The target is a YhcH/YjgK/YiaL family protein from Enterobacterales.

Target sequence: LHTQPPDALRPEVHRQNVDVQFLVSGTELIGVAADSGDNVVHQELLAQRDILFYQDVADESWLTMQPGNFAVFFPQDVHRTACINQRPSEIRKVVVKIPLASFSA

Starting nanobody, numbered sequentially along the chain: QVQLVETGGGLVQPGGSLKLSCAASGSISDFLVVGWYRQAPGKQRELVATMSDYGTIYSEDSVKGRFTISRDNAKNTVYLQMNSLKPEDTAVYYCNALLDPGTGLQYWGQGTQVTVSS

Predicted structure:
Amino acid sequence: LHTQPPDALRPEVHRQNVDVQFLVSGTELIGVAADSGDNVVHQELLAQRDILFYQDVADESWLTMQPGNFAVFFPQDVHRTACINQRPSEIRKVVVKIPLASFSA
Amino acid sequence: QVQLVETGGGLVQPGGSLKLSCAASGSISDFLVVGWYRQAPGKQRELVATMSDYGTIYSEDSVKGRFTISRDNAKNTVYLQMNSLKPEDTAVYYCNALLDPGTGLQYWGQGTQVTVSS
């Protein structure tokens, strides 16, 4: 996976899963914002892949990810992943989806 | 389950032009980013040009002004117009379609050889 300019990527959320991302190699920026409920939907794939892409999001904070770092995104955490950190980079990451249903037990 | 097939590669003289095509077996309008990468012998695969579903274009500095990416969503096809070709452009060119940057879900074509030699 190669990083892209932030304006080529879309902010996303998941509704049924917690998203755990671990960076194995490379570097990326991840834009993060609380889900305001006011964002304009670009593409809804909740039934198919548990993902909702927004057109944009206000007030993003930026995570600089290095190898060995991980981040956890809950359903209210909007994230824009795979953004270029200074220069395009090939990245490898492990993504674990944890169903919310597994927390109700 | 999307297949990408590149065509249009070949042998061309320096200063010549080629147009690469990438036909997708599914709708390319659902991908966030489509683009072209290349790999010369003994080198890492590198980004050449990409286009987002917004229409945002990113190109490697060495090809800016010479290569133009475009897409035709109705034909499910991505193009790379390559002008003013140089010997250092010699590589296998790959089409890529990125579906989900969060998980890395993407599809690669098999590649097409471009050789720039006199």

None of these binders was made or assayed, so the structures and the effects on binding are all predictions.

The first design combined L99→V and Q106→P in the binder's CDR3, and predicted binding was much weaker. L99 had rested against target R49, while Q106 only grazed target L1. The variant could not be placed on the target with confidence, so there were no new contacts to interpret.

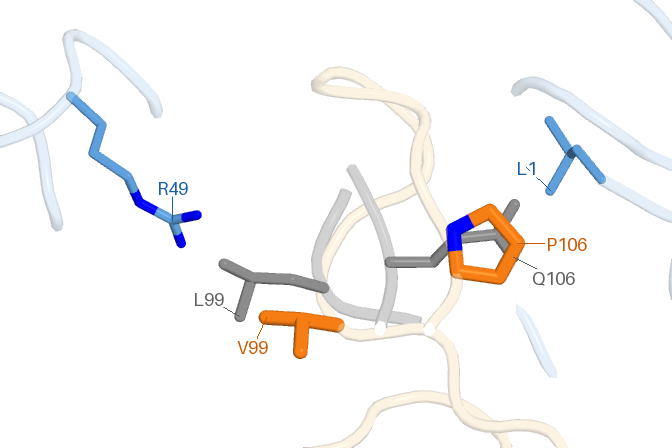
L99→V and Q106→P near target L1 and R49, with old side chains in gray, new ones in orange and target residues in blue. Here and below, any dashes link polar atoms that lie close in one sampled model; a bond that most other predictions lack is treated as absent in the text.

Y54→M, in CDR2, left predicted binding about the same. The tyrosine had hydrogen-bonded to target R10 and the backbone of target Q55, whereas methionine kept only the packing on R10. Those bonds were apparently dispensable, and the starting sequence remained the parent.

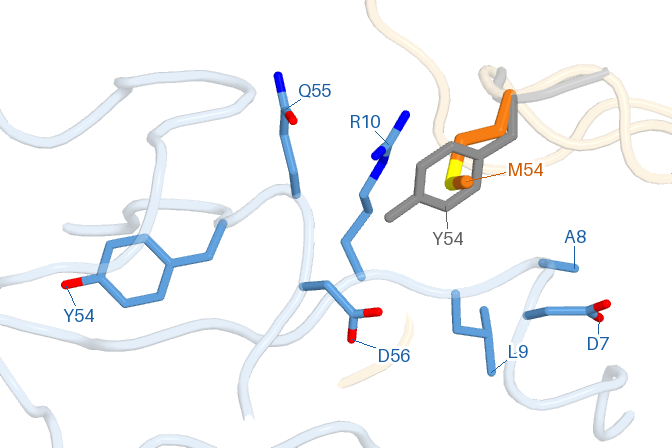
Y54→M beside target R10 and Q55.

With Y54→Q and G102→D, predicted binding was stronger, and this design became the parent. Q54 still lay against target R10. In CDR3, where glycine had barely reached the target, D102 formed a salt bridge with K97 and hydrogen bonds to H14, Q21 and H79, while its backbone bonded to T81 and K93. This network plausibly outweighed repulsion from target E12 and D19, although the replacements were not tested separately.

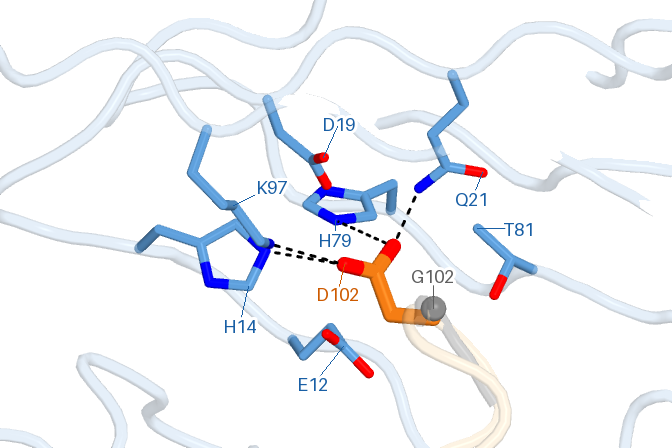
G102→D among target E12, H14, D19, Q21, H79, T81 and K97.

D100→N with D102→Y made predicted binding much weaker. N100 removed a negative charge near target E12 but hardly touched anything. Y102 packed broadly and hydrogen-bonded to target H14, D19 and K97, yet gave up the salt bridge and the bonds to Q21, H79, T81 and K93. Bulk seemed a poor substitute for that polar fit.

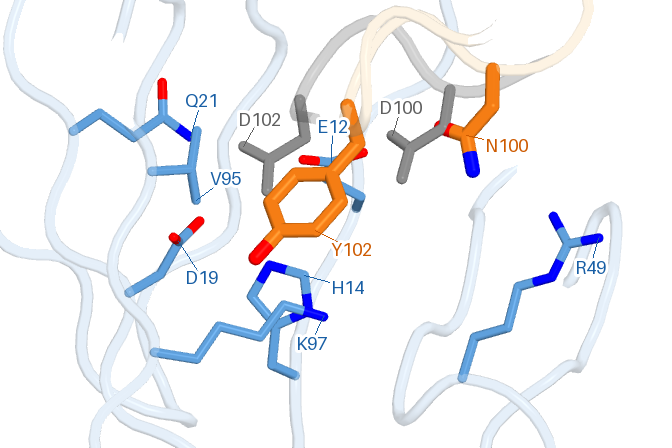
D102→Y and D100→N with target E12, H14, D19, Q21, R49 and K97.

Predicted binding was weaker for the CDR2 pair T50→H and T56→R. H50 kept the hydrogen bond to target Q4 but shifted its packing to P5. R56 traded a bond to the backbone of target D7 and packing on A8 for a salt bridge with D7. Binder V33 and Y58 also lost contacts, suggesting that the larger side chains disturbed their neighbors.

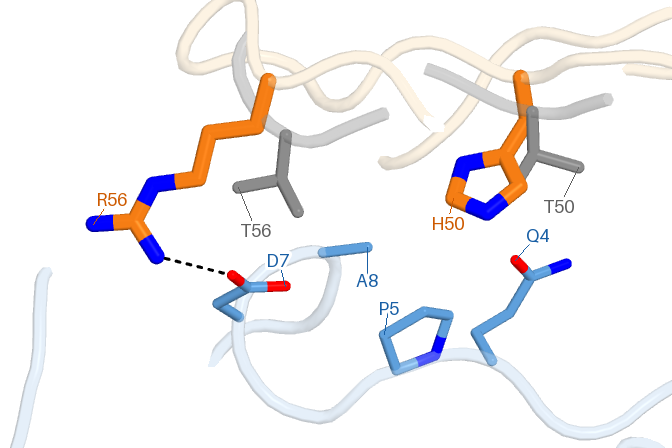
T50→H and T56→R along target Q4, P5, D7 and A8.

The next design carried L32→V in CDR1 and T56→A, and its predicted binding was weaker. Valine touched target L9 but no longer reached R10 and F53 as leucine had. Alanine, lacking threonine's hydroxyl, lost the bond to the target's D7 backbone, along with the packing on A8. Either shortening could have been responsible.

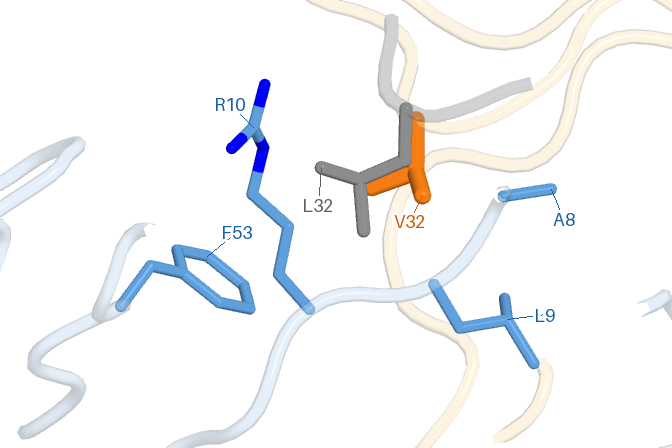
L32→V near target L9, R10 and F53.

S52→Q alone gave much weaker predicted binding. Glutamine kept serine's contact with target A8 and added a hydrogen bond to the D7 backbone, while binder L105 came away from target R49. These contacts did not explain so large a drop; the site may simply suit a small residue.

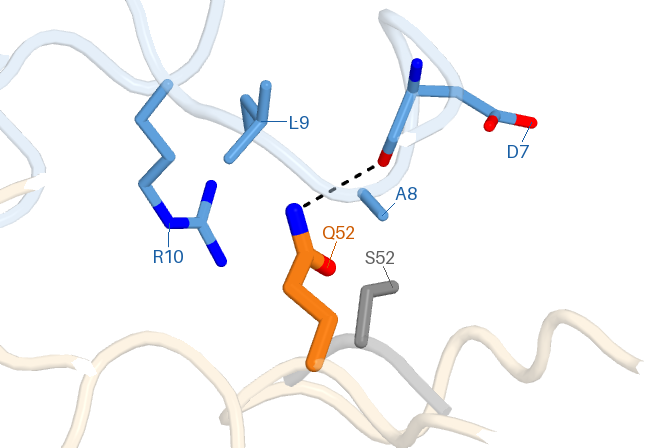
S52→Q beside target D7, A8, L9 and R10.

For D53→L with G104→S, predicted binding was weaker. D53 had made a salt bridge with target R10 and a hydrogen bond to H42, neither of which leucine can form. Position 104 merely brushed target L1 before and after, so the lost aspartate was the likelier cause.

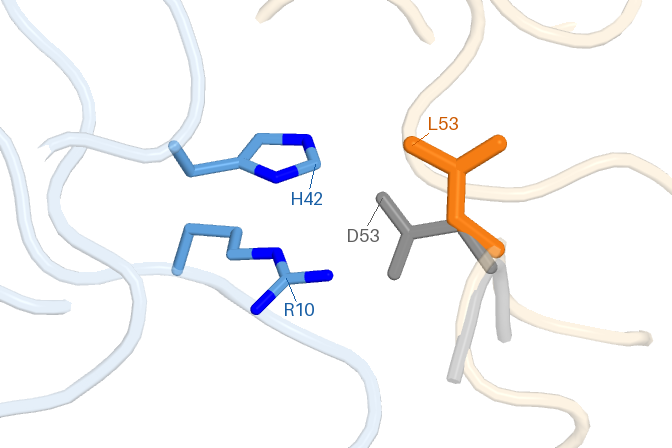
D53→L facing target R10 and H42.

Y58→W together with T103→R weakened predicted binding. Tryptophan retained tyrosine's packing on target P5 and P88 but lost I84. R103 reached the backbone of target R49, while placing a positive charge near K97, which threonine had barely touched. Binder P101 and D102 also lost bonds to target K93 and H79, respectively, hinting at an unsettled CDR3.

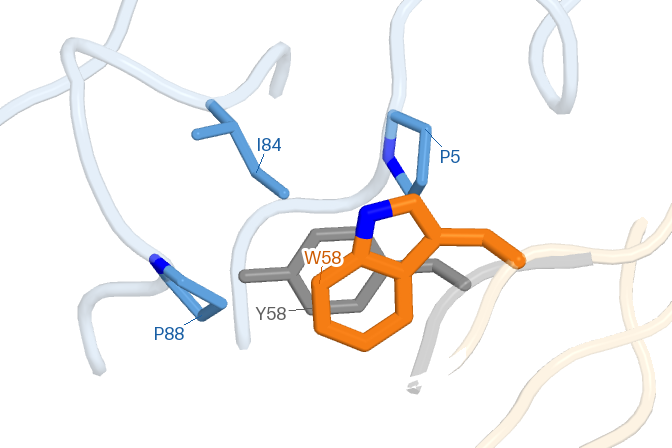
Y58→W against target P5, I84 and P88.

Predicted binding was much weaker after D53→R and L99→Y. Arginine hydrogen-bonded to target H42 and Q43, but reversing the charge removed the salt bridge with R10. Y99, like the parent's leucine, made only glancing contact. The result again suggested a preference for an acid at binder position 53.

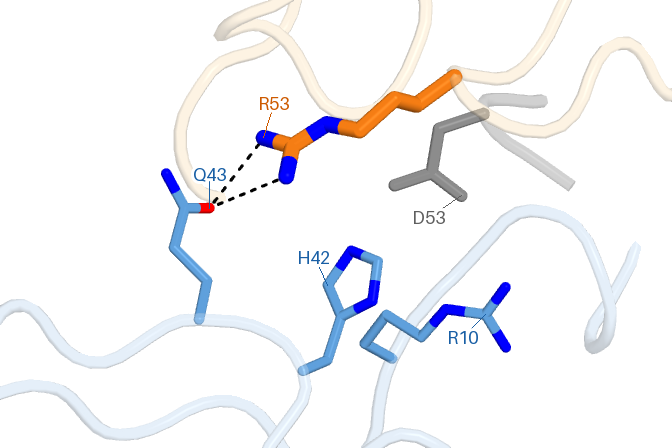
D53→R with target R10, H42 and Q43.

V33→Y and T50→Y produced a design with much weaker predicted binding. Both original residues had packed on target Q4, and T50 had also hydrogen-bonded to it. No reliable bound arrangement emerged, perhaps because there was no room for a pair of aromatic rings.

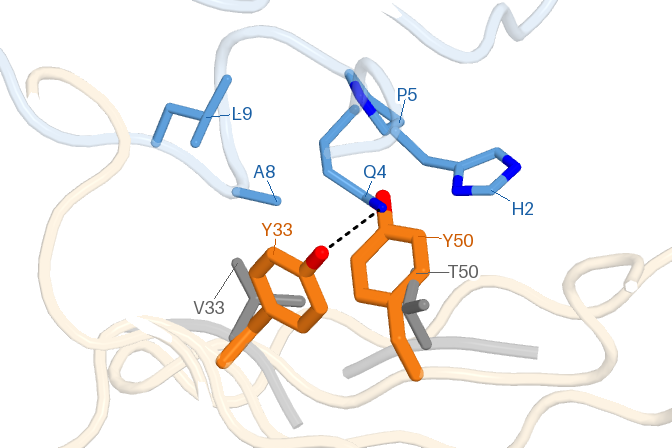
V33→Y and T50→Y near target H2, Q4, P5, A8 and L9.

When T56→W was paired with L105→P, predicted binding was weaker. Tryptophan covered target D7 and A8 without threonine's hydrogen bond, and proline still packed on target R49. CDR3 gained packing elsewhere, but binder P101 lost its backbone bond to target K93, possibly because the new proline constrained the loop.

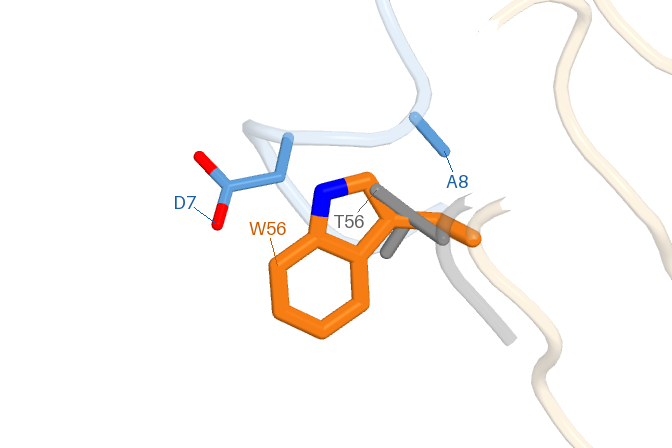
T56→W over target D7 and A8.

The single replacement D102→I made predicted binding much weaker. Isoleucine packed on target E12, T81 and V95, but the K97 salt bridge and all of this position's hydrogen bonds disappeared. With nothing else replaced, this was direct evidence that the aspartate mattered, even with acidic target residues close by.

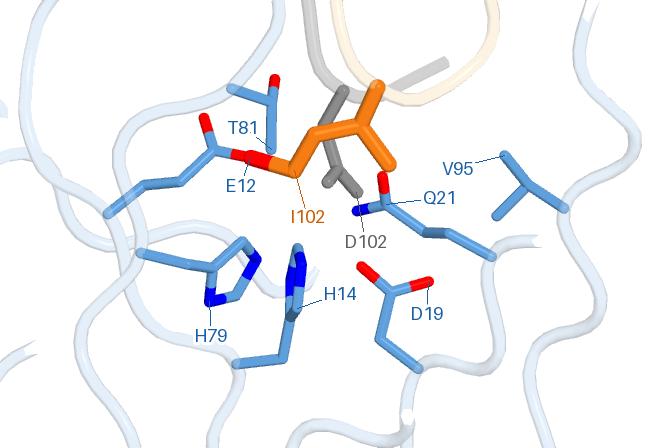
D102→I among target E12, H14, Q21, H79, T81 and V95.

L32→M with L105→F gave stronger predicted binding, and both were carried forward into a new parent. The longer, flexible methionine kept target R10 and F53 and also reached L9. Phenylalanine packed on target R49 as leucine had, perhaps benefiting from a ring against the arginine, and the backbone of binder P101 gained a bond to target T81. The gain could not be assigned to either replacement alone.

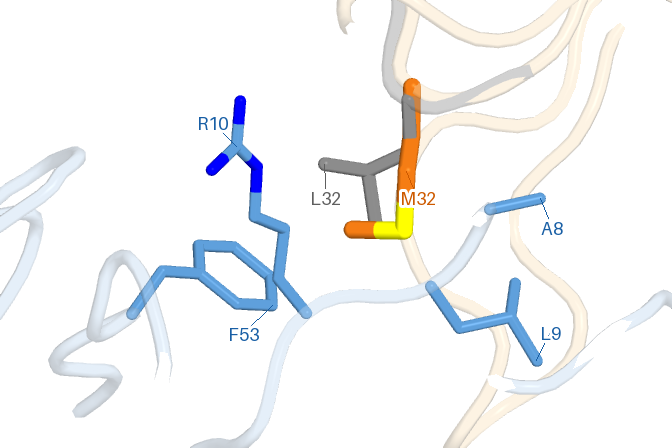
L32→M against target L9, R10 and F53.

In the design with L98→M and D102→A, predicted binding was much weaker. Methionine preserved leucine's packing on target L1. Alanine kept just a backbone bond to target T81, losing the salt bridge and side-chain hydrogen bonds, which made position 102 the probable source of the drop.

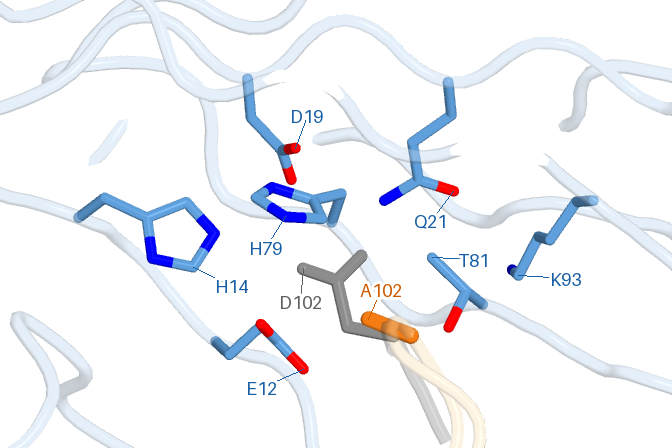
D102→A with target E12, H14, Q21, H79, T81 and K93.

Y58→L strengthened predicted binding and was kept in the parent. Leucine held tyrosine's contacts with target P5, I84 and P88 and added Q4, while binder L47 and T56 gained packing on target H2 and P5, respectively. Hydrogen bonds from binder Y37 to target Q4 and from T56 to the D7 backbone were lost. A compact aliphatic side chain seemed to seat better on this largely nonpolar patch.

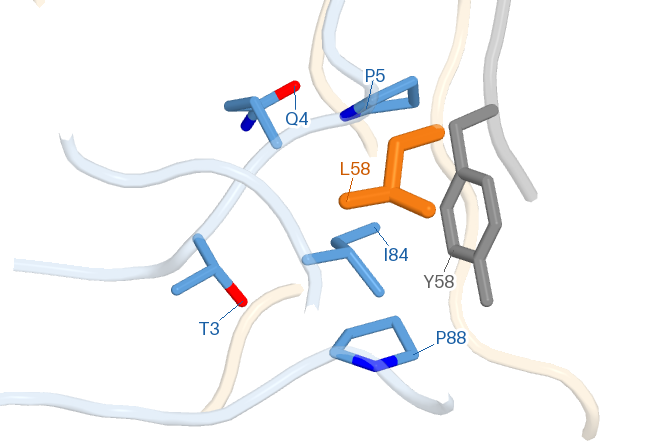
Y58→L with target Q4, P5, I84 and P88.

Predicted binding was weaker with D100→S and D102→E. Serine gave up packing on target I51 and found no stable partner. Glutamate preserved the salt bridge with target K97 and the bonds to H14, Q21 and H79, but the backbone bonds to T81 and K93 were gone. Its extra length may have displaced the loop, though S100 could also have contributed.

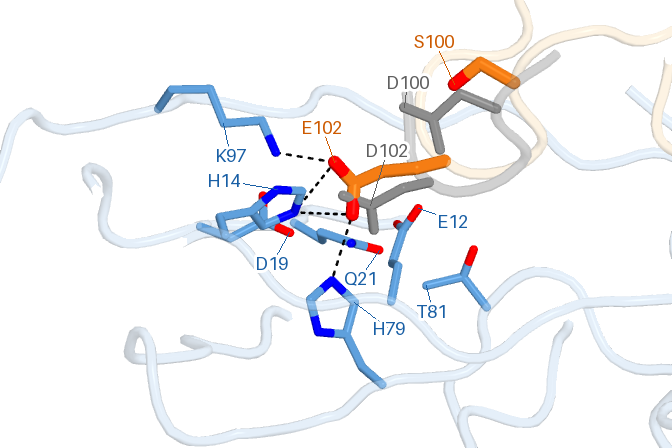
D102→E and D100→S with target E12, H14, Q21, H79, T81 and K97.

F105→Y made no appreciable difference to predicted binding, and the parent was retained. Both rings packed on target R49, and the added hydroxyl found no hydrogen-bond partner. Binder T56 regained its bond to the target's D7 backbone without evident benefit.

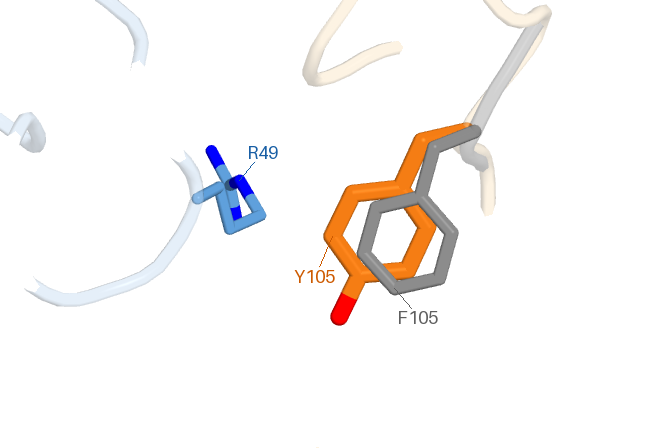
F105→Y beside target R49.

The best design therefore carried L32→M, Y54→Q, Y58→L, G102→D and L105→F. Its interface was modelled with confidence, and its predicted binding was much stronger than that of the starting nanobody.

Final sequence: QVQLVETGGGLVQPGGSLKLSCAASGSISDFMVVGWYRQAPGKQRELVATMSDQGTILSEDSVKGRFTISRDNAKNTVYLQMNSLKPEDTAVYYCNALLDPDTGFQYWGQGTQVTVSS

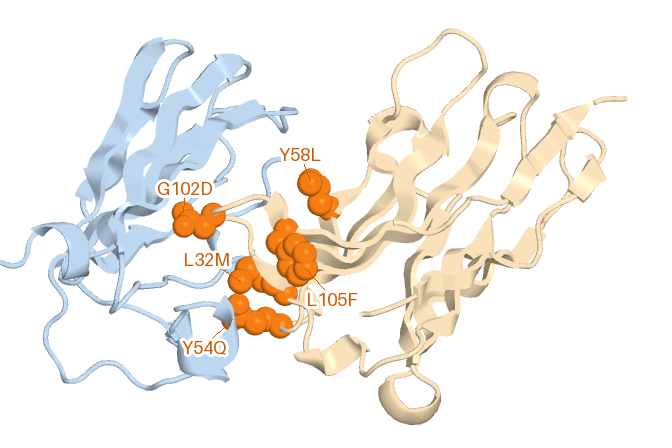
The whole final complex, with the target in pale blue, the binder in pale orange and side chains that differ from the start as orange spheres.

Above all, the predictions favored an aspartate at binder position 102, paired with target K97 and hydrogen-bonded to H14, Q21 and H79, with the loop backbone close to T81 and K93. Designs with a nonpolar or aromatic residue there fared much worse, and even the glutamate design fell short. They also appeared to favor an acid at binder position 53, facing target R10 and H42, although its replacements never came alone.

Around these polar anchors, the models preferred well-fitted packing: leucine at binder position 58 on target P5, I84 and P88, and, as a pair, methionine at 32 on target L9, R10 and F53 with an aromatic ring at 105 on R49. Binder position 54 tolerated different side chains against target R10. Along the target's Q4 to A8 stretch, the predictions favored keeping binder V33, T50, S52 and T56 small. They argued against added bulk there, and possibly against new prolines in CDR3 or a positive charge near target K97.